The target is UDP-2,3-diacylglucosamine hydrolase from Salmonella paratyphi B.

Target sequence: MATLFIADLHLQTEEPAIVAGFLRFLAVEARQADALYILGDLFEAWIGDDDPNPLHREMAVAIKSLVDSGVPCFFIHGNRDFLIGKRFARESGMTLLPQEKVLDLYGRNVLIMHGDTLCTDDAGYQAFRAKVHNPWVQRLFLTLPLFIRRRIAARMRAGSKAANSSKSLDIMDVNAQTVVAEMEKHRVQWLIHGHTHRPAVHELSANDQPAFRVVLGAWHHEGSMVKVTPDNVELIAFPL

Starting minibinder sequence: MRVPPDGEESRFRNLSPEDMEYYLREVRRAARELGAWHVIFSIRTHSFYFIDADGDEWVAFAEDGRARYLRRRRRRR

Computed backbone of the complex, before any changes:
């Protein structure tokens, strides 16, 4: 049938059209799928599974409804929501995946990831990422009261904005050599990722053969998904 | 608008991210004018396409830096 991939929805209460579009996607498109994969940045920000934000509960119920209907849902952490943990996974019925995964999709081996680890020209971001993915740092942060966590997260977002405003777009995109290295390491001819918000299908060479890197778009004015069938891979843009 | 022969010239190979974003915007614009719901890029055929409100398939191609499209007739069964 089909397997669906989405990423970079950046759900927040301030974007009700995106929330409504996601709910419609779950109710209609995703119900027809063999599986749904969310490749990170489902939420604009995440400070812990104990955050009482009503949006988080609403989305957990909607995703759980999809999972209960027989469509498994999988999640790879993004750079905005890397603190999503086991409580939210249980509430939503999602299965948390490691940051990189190779899938067998109808006989086609596909590497999936969020995509931020491919941006190796952005040394500042990679250094930041290494720090915040430290399990001890995360455990310590999660012990703090929520209002302190909110303040820390807000300061970190402001710092990232300042740093990114001084960078070229080329530095923040994926590094071509890193892409090839990852695809060859995993022995795949297909890569699906998000993060860069630049939807595209890139034809390249990996393992001395034609290979494809398919980039999911962010959800803003329109939604974006990748649909994998036995016969094809499609990058689809649709209204919300 | 020049209309090439069916199939081959509608293919979009080796698109840069900038070209992909550009062609997605242009095909979306055409699709909205014709009442289409969504735009698809097929890796198998290297083509953008959409289905208009009447159910007719449109396959896009690039000419002079702008997306153009060929109308395909709906197959009768």
């Amino acid at each position: 049938m089909a397997t669906l991939f989405i990423a970079d929805l950046h759900l927040q209460t301030e974007e009700p059209a995106i929330v409504a579009g996601f709910l419609r996607f779950l109710a209609v498109e995703a119900r027809q799928a063999d599986a749904l994969y969310i490749l990170g940045d489902l939420f604009e920000a995440w400070i812990g599974d104990d955050d009482p934000n009503p949006l988080h509960r609403e989305m957990a119920v909607a995703i759980k409804s999809l999972v209960d209907s027989g469509v498994p849902c999988f999640f790879i952490h993004g750079n905005r929501d890397f603190l999503i943990g086991k409580r939210f996974a249980r509430e939503s019925g999602m299965t948390l995946l490691p940051q990189e995964k190779v899938l067998d999709l109808y006989g086609r081996n596909v590497l999936i990831m969020h995509g931020d680890t491919l941006c190796t020209d952005d040394a500042g971001y990679q250094a930041f990422r290494a720090k915040v993915h430290n399990p001890w740092v995360q455990r310590l942060f999660l012990t703090l009261p929520l209002f302190i966590r909110r303040r820390i997260a807000a300061r970190m977002r402001a710092g990232s904005k300042a740093a990114n405003s001084s960078k070229s777009l080329d530095i923040m995109d994926v590094n071509a050599q890193t892409v090839v290295a990852e695809m060859e390491k995993h022995r795949v001819q297909w890569l699906i990722h998000g993060h860069t918000h630049r939807p595209a299908v890139h034809e390249l060479s990996a393992n001395d053969q034609p290979a494809f890197r398919v980039v999911l778009g962010a959800w803003h004015h329109e939604g974006s998904m990748v649909k994998v069938t036995p016969d094809n891979v499609e990058l689809i843009a649709f209204p919300l | 608008m020049r209309v090439p022969p069916d199939g081959e010239e509608s293919r979009f190979r080796n698109l840069s991210p900038e070209d992909m974003e550009y062609y997605l915007r242009e095909v979306r614009r055409a699709a909205r004018e014709l009442g289409a719901w969504h735009v698809i890029f097929s890796i198998r055929t290297h083509s953008f396409y959409f289905i208009d409100a009447d159910g007719d398939e449109w396959v896009a191609f690039a000419e002079d830096g702008r997306a153009r499209y060929l109308r395909r007739r709906r197959r009768r069964r």

Every structure and binding effect described here is computed rather than measured.

Trial 1. What do S16T, M20I, W37P and S42Y do to the starting binder?

Prediction: The variant is inferior by the score. Neither design settles into a reliable position on the target, so contacts cannot explain the difference. The starting design remains the baseline, the best so far, on which the next mutations are made.

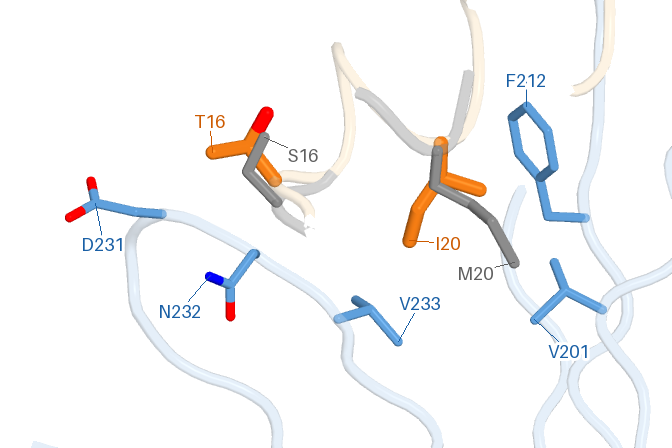
M20I and S16T near target Val201, Phe212 and Val233, with the old binder laid onto the new pose, old side chains gray, new ones orange and target residues blue. Throughout, dashed lines are the polar contacts of just the one model drawn; only those that persist from model to model count as bonds in the text.

Trial 2. How does the binder respond to E18D, M20F and H38Y?

Prediction: Predicted affinity is far higher, and this becomes the baseline. The binder now docks convincingly. On its helix, Asp18 forms a salt bridge with target Arg198, and Phe20 rests on target Pro199, Ala200 and Leu235. Its loop residue Tyr38 hydrogen-bonds to target Glu29 and lies against target Ile236 and Phe238. Aromatic rings plausibly suit these nonpolar patches, though no single mutation can take the credit.

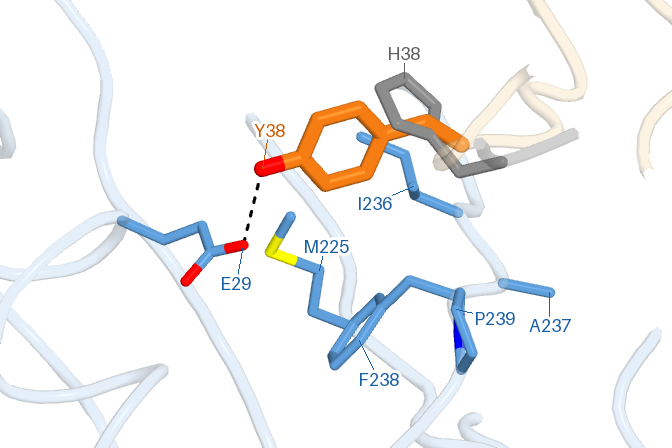
H38Y beside target Glu29, Ile236 and Phe238.

Trial 3. What follows from I40H, I43V and Y49S?

Prediction: Predicted affinity is about the same, and the baseline stays. Binder His40 keeps isoleucine's contacts with target Glu234 and Ile236 and adds a hydrogen bond to Glu234, while Ser49 loses tyrosine's bond to that glutamate. These effects may cancel. The smaller Val43 reaches the same target residues as Ile43.

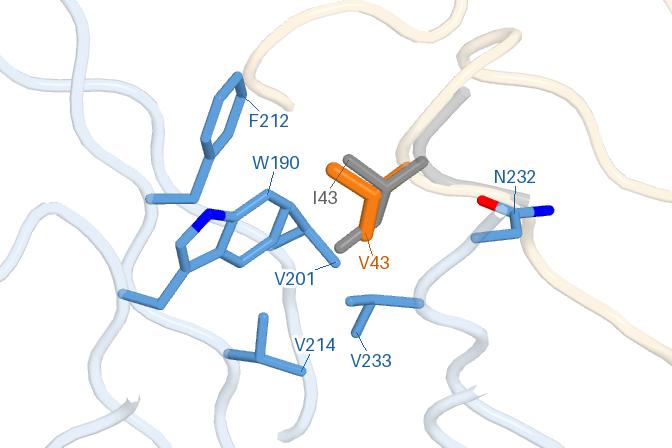
I43V among target Trp190, Val201, Phe212 and Val233.

Trial 4. Where do F20M, R28F and Y38R take the design?

Prediction: The modelled interface deteriorates sharply, and the mutations are dropped. Binder Met20 loses the ring's contacts with target Pro199 and Leu235. Phe28 gains packing but gives up arginine's salt bridge to target Glu222, which binder Arg32 picks up. Arg38 pairs with target Glu29 by charge. Placing a nonpolar ring against Glu222 may be costly, but the causes cannot be separated.

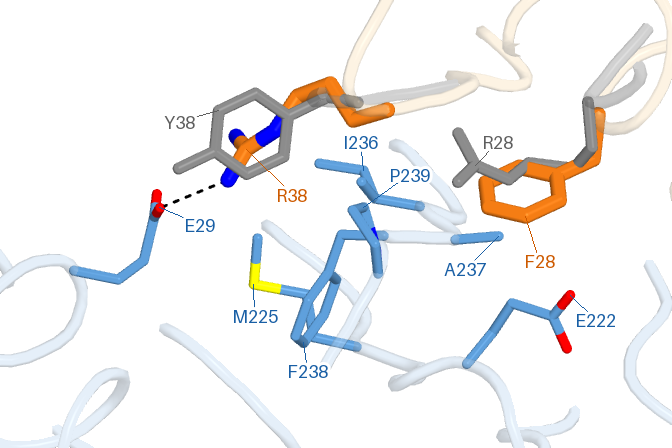
Y38R and R28F with target Glu29, Glu222, Ile236 and Phe238.

Trial 5. What happens with E21T, L24H and V39L?

Prediction: A large predicted loss leaves the baseline in place. Binder Thr21 cannot keep glutamate's salt bridge to target Arg198. His24 abandons leucine's contact with target Ala237 and only grazes Pro199, while Leu39 retains the backbone hydrogen bond to Ala237. The helix may be less well seated, although the altered strand side chain could also matter.

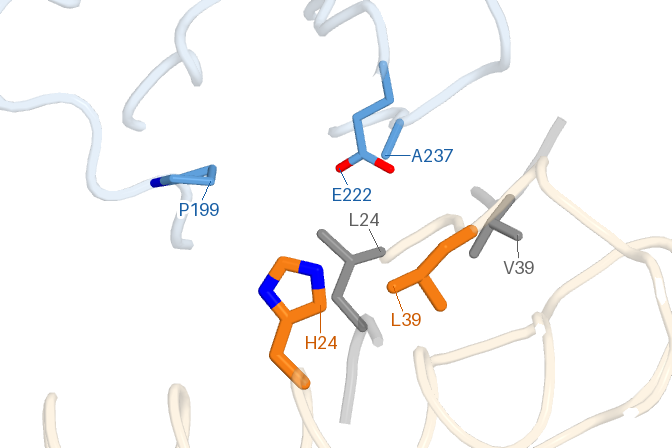
V39L and L24H near target Pro199, Glu222 and Ala237.

Trial 6. How do P4S, D18E, F20M and W37R compare with the baseline?

Prediction: The variant is level by the score and is not kept. Binder Glu18 still pairs with target Arg198, and Met20 covers less of the target than phenylalanine. Arg37 gains a salt bridge to target Glu29 but approaches the positive target Arg24, possibly offsetting the attraction. Binder position 4 makes no lasting contact.

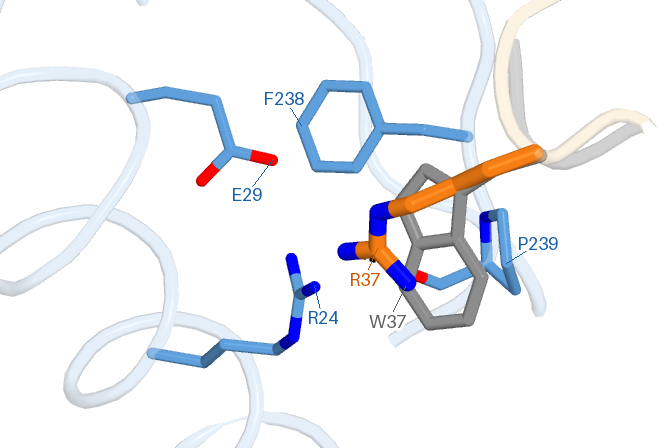
W37R beside target Arg24, Glu29 and Pro239.

Trial 7. What is the effect of P17A, W37P, I43V and F61V?

Prediction: The modelled interface improves slightly, and all four mutations carry forward. Binder Ala17 keeps target Arg198 but loses His202, and Pro37 keeps target Pro239 but loses Arg24. Val43 holds the same hydrophobic cluster, and position 61 stays off the interface. Binder Phe20 now also reaches target Val201, so smaller side chains may let the binder settle a little better.

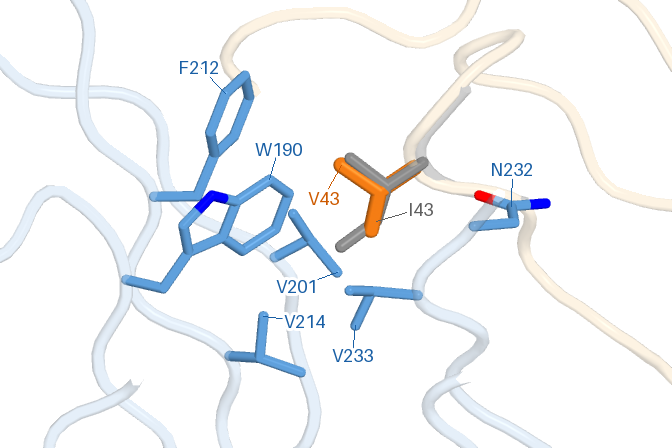
I43V against target Trp190, Val201, Phe212 and Val233.

Trial 8. Do H46R, A62R and R75V shift the balance?

Prediction: There is no clear predicted change, so the baseline stands. Binder Arg46 turns histidine's contact with target Glu203 into a salt bridge and still touches Phe212. Surface charge pairs compete with water, which may limit the benefit. Binder positions 62 and 75 have no stable target contact before or after.

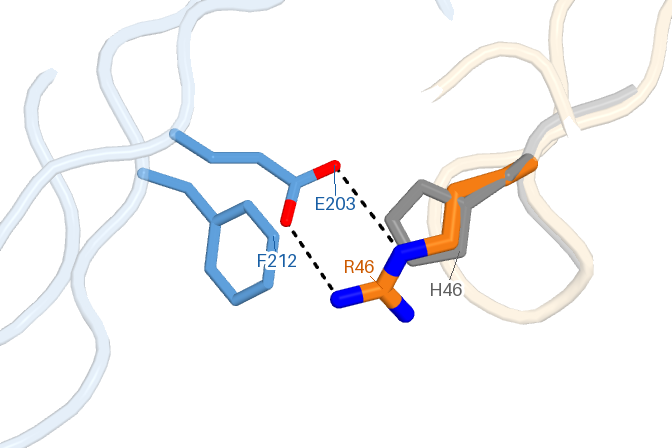
H46R next to target Glu203 and Phe212.

Trial 9. What comes of P37D, Y38K, I40M and R44T?

Prediction: Predicted affinity barely moves, and none is retained. Binder Lys38 forms a salt bridge with target Glu29 but loses tyrosine's contact with Phe238, while Thr44 adds hydrogen bonds to target Asp231 and Asn232. Binder Asp37 and Met40 preserve the earlier packing. New polar contacts may compensate for the missing ring.

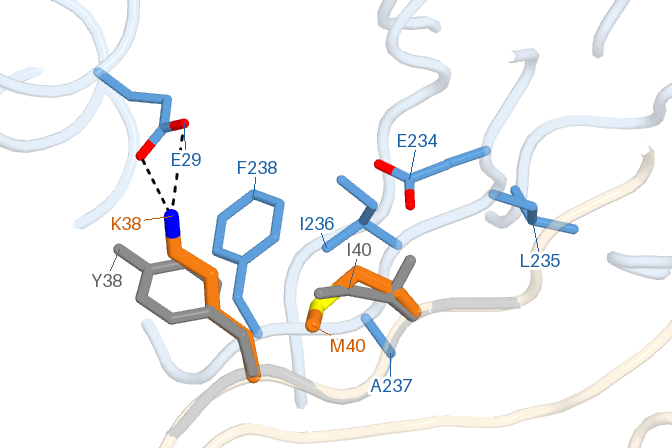
Y38K and I40M with target Glu29, Glu234, Ile236 and Phe238.

Trial 10. How does the design fare with R29E, P37R and V43L?

Prediction: The modelled interface is about as good as before, and the baseline holds. Binder Arg37 again meets both attraction from target Glu29 and like charge from target Arg24. Leu43 occupies valine's cluster and adds a backbone hydrogen bond to target Asn232, suggesting that several aliphatic shapes fit. The binder's own residue 29 makes no persistent contact.

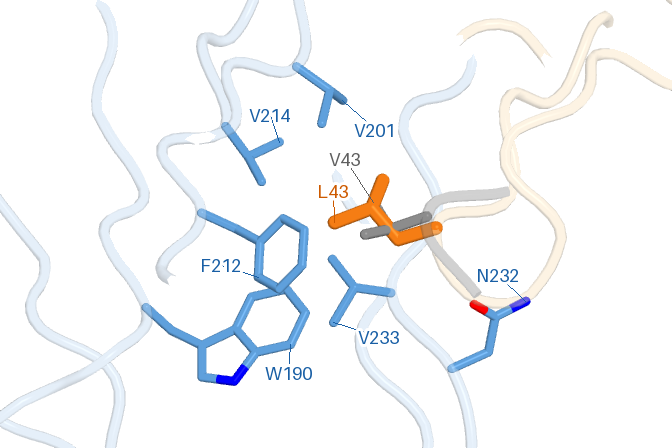
V43L among target Trp190, Val201, Phe212, Asn232 and Val233.

Trial 11. What do N14G, D19E and I40H bring?

Prediction: A slight predicted gain makes this the baseline. Binder His40 packs against target Glu234 and Ile236 as isoleucine does, but its polar ring also hydrogen-bonds to Glu234. Unlike in trial 3, binder Tyr49 remains to engage that glutamate too, which may help. Gly14 largely lets go of target Glu203, and position 19 stays out of contact. The contribution of His40 is not isolated.

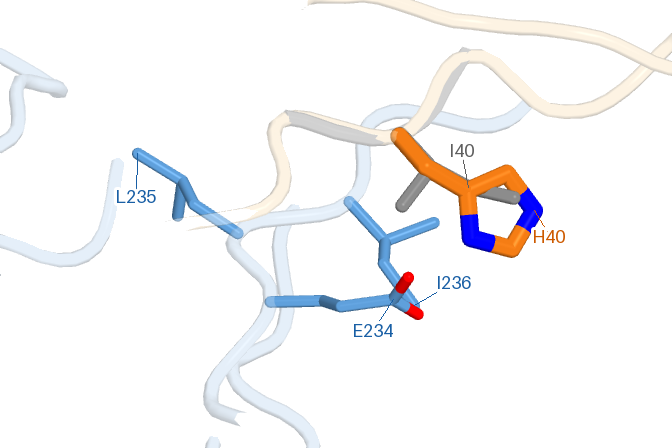
I40H alongside target Glu234, Leu235 and Ile236.

Trial 12. What changes with G14N, F20M and H46W?

Prediction: By the score, the variant roughly ties the baseline, which stays. Binder Asn14 regains contact with target Glu203, and the larger Trp46 extends to target Val201. Met20, however, keeps only Ala200 from phenylalanine's target patch, and binder Glu21 loses its salt bridge to target Arg198. Gains on one side may balance losses along the helix.

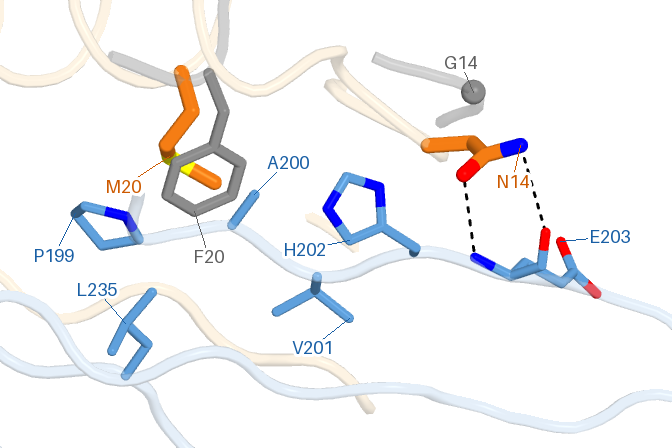
F20M and G14N near target Pro199, Ala200, Glu203 and Leu235.

Trial 13. How do A17P, Y49K and E63Y affect the binder?

Prediction: Predicted affinity is much lower, and the set is discarded. Binder Lys49 loses tyrosine's hydrogen bond and packing with target Glu234 and forms no salt bridge despite its opposite charge. Pro17 regains target His202, while Phe20 slips off target Val201. Position 63 does not engage the target. These contacts alone do not clearly explain so large a drop.

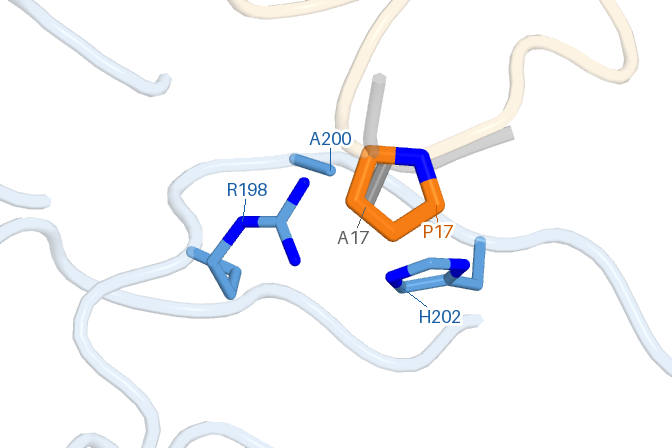
A17P beside target Arg198, Ala200 and His202.

Trial 14. What results from Y38W, V39I and F41W?

Prediction: The modelled interface deteriorates, so the baseline is unchanged. Binder Trp38 spreads onto target Met225 and Pro239 but lacks tyrosine's hydrogen bond to Glu29. Ile39 and Trp41 keep their backbone bonds, with Trp41 adding packing on target Leu235. Meanwhile, binder Ala17 and Glu21 stop packing against target Arg198. Extra bulk along the strand may displace the helix.

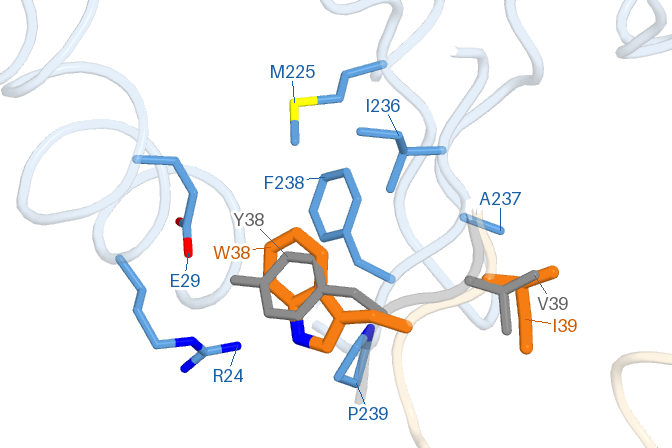
Y38W and V39I with target Glu29, Met225, Ala237 and Phe238.

Trial 15. Where do R11E, D18E, H40Y and F41Y leave the design?

Prediction: Neither a predicted gain nor a loss emerges, and the baseline continues. Binder Tyr40 keeps target Ile236 but loses Glu234, suggesting that histidine's hydrogen bond is dispensable. Tyr41 reproduces phenylalanine's contacts. Glu18 maintains the salt bridge to target Arg198 while nearing the like-charged target Asp170, and position 11 remains unengaged.

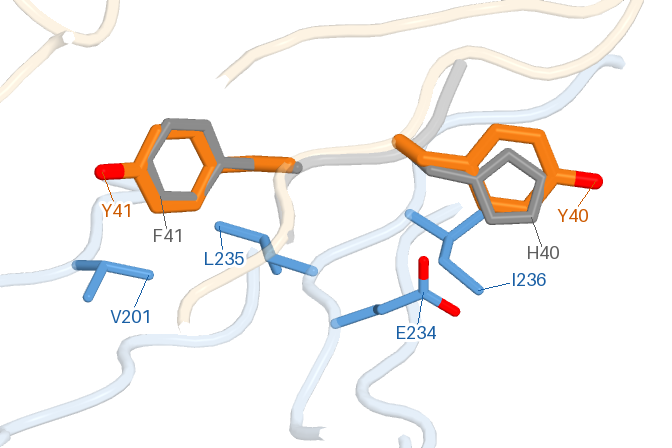
F41Y and H40Y along target Val201, Glu234, Leu235 and Ile236.

Trial 16. What do G14N, A17P and F20Y do together?

Prediction: Predicted affinity is essentially unchanged, and they are not adopted. Binder Asn14 hydrogen-bonds to target Glu203, and Pro17 touches target His202. Tyr20 keeps phenylalanine's patch except target Val201, and Glu21 disengages from target Arg198 and Pro199. Since Pro17 is tolerated here, it is unlikely to explain trial 13 by itself.

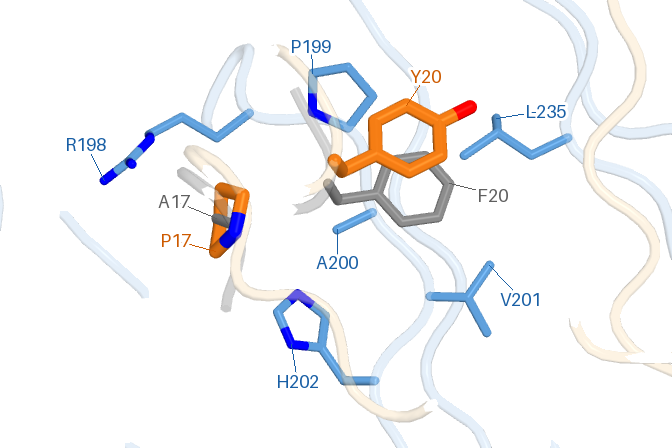
F20Y and A17P near target Arg198, Pro199, His202 and Leu235.

Trial 17. How does the binder take A17I, Y38H and V39F?

Prediction: It is far inferior by the score, and the baseline remains. No reliable docking survives, so the contacts of binder Ala17, Tyr38 and Val39 with target Arg198, Glu29 and Ala237 have nothing to be compared with. The undocked starting design also has His38, which makes it a suspect, but added bulk at 17 or 39 could equally be responsible.

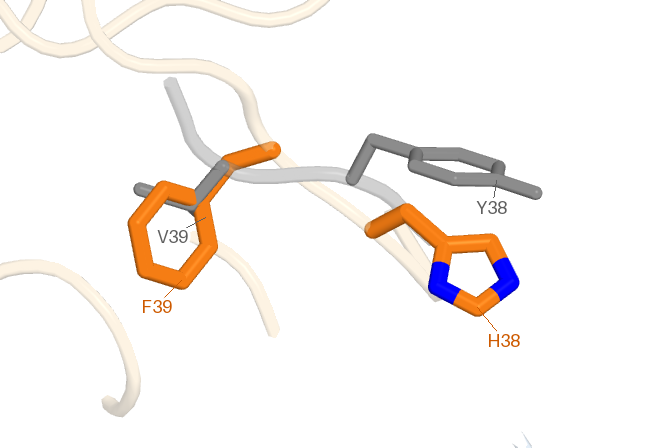
Y38H and V39F, with the old binder laid onto the new pose and no target residue near enough to draw.

Trial 18. What is the outcome of H46L, Y49S and R75V?

Prediction: The modelled interface holds about level, and the mutations are left behind. Binder Leu46 only brushes target Glu203 and Phe212, Ser49 loses target Glu234, and position 75 still makes no lasting contact. Losing Tyr49 is thus tolerable here, so the drop in trial 13 more likely reflects lysine itself, Tyr63 or the combination.

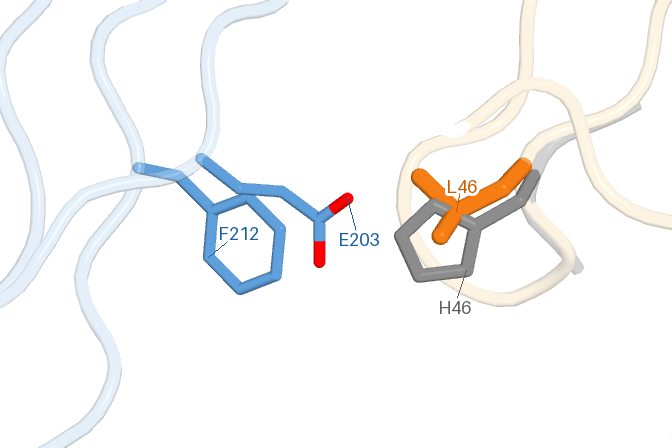
H46L next to target Glu203 and Phe212.

The best design overall comes from trial 11 and is far superior to the start by the score. It carries N14G, P17A, E18D, D19E, M20F, W37P, H38Y, I40H, I43V and F61V.

Final sequence: MRVPPDGEESRFRGLSADEFEYYLREVRRAARELGAPYVHFSVRTHSFYFIDADGDEWVAVAEDGRARYLRRRRRRR

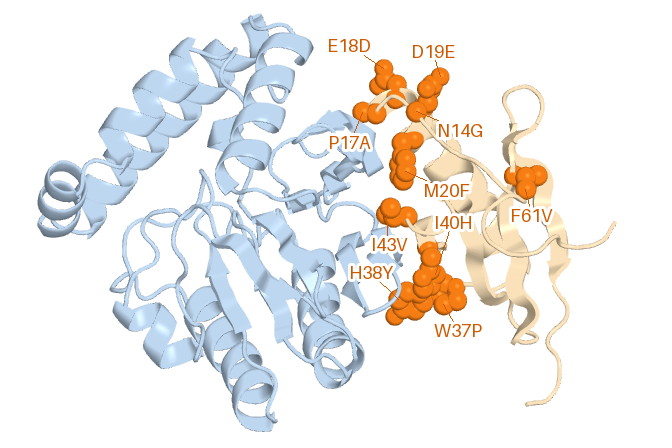
The final complex, with the target pale blue, the binder pale orange and side chains that differ from the start as orange spheres.

The predictions favor a binder that pairs a strand with the target's, using backbone hydrogen bonds from binder Val39, Phe41 and Val43 to target Ala237, Leu235 and Val233. Binder position 43 suits an aliphatic side chain against target Trp190, Val201 and Phe212, whether valine, isoleucine or leucine. Position 41 accepts phenylalanine or tyrosine, and position 40 takes varied side chains over target Ile236, with histidine also bonding to Glu234.

The large predicted gain comes with three binder residues together: an acid at 18 facing target Arg198, phenylalanine at 20 on the nonpolar patch around target Ala200, and tyrosine at 38 reaching target Glu29, Ile236 and Phe238. Glutamate at 18, methionine or tyrosine at 20, and lysine at 38 are tolerated in combination with other mutations.

The predictions also favor keeping binder Glu21 and Arg28 opposite target Arg198 and Glu222, and nonpolar Leu24 on target Ala237. They argue against enlarging Val39, or placing histidine, arginine or tryptophan at 38, tryptophan at 41 or lysine at 49, though each warning rests on mutations made in groups. Extra salt bridges from binder positions 37 and 46 bring no evident predicted gain.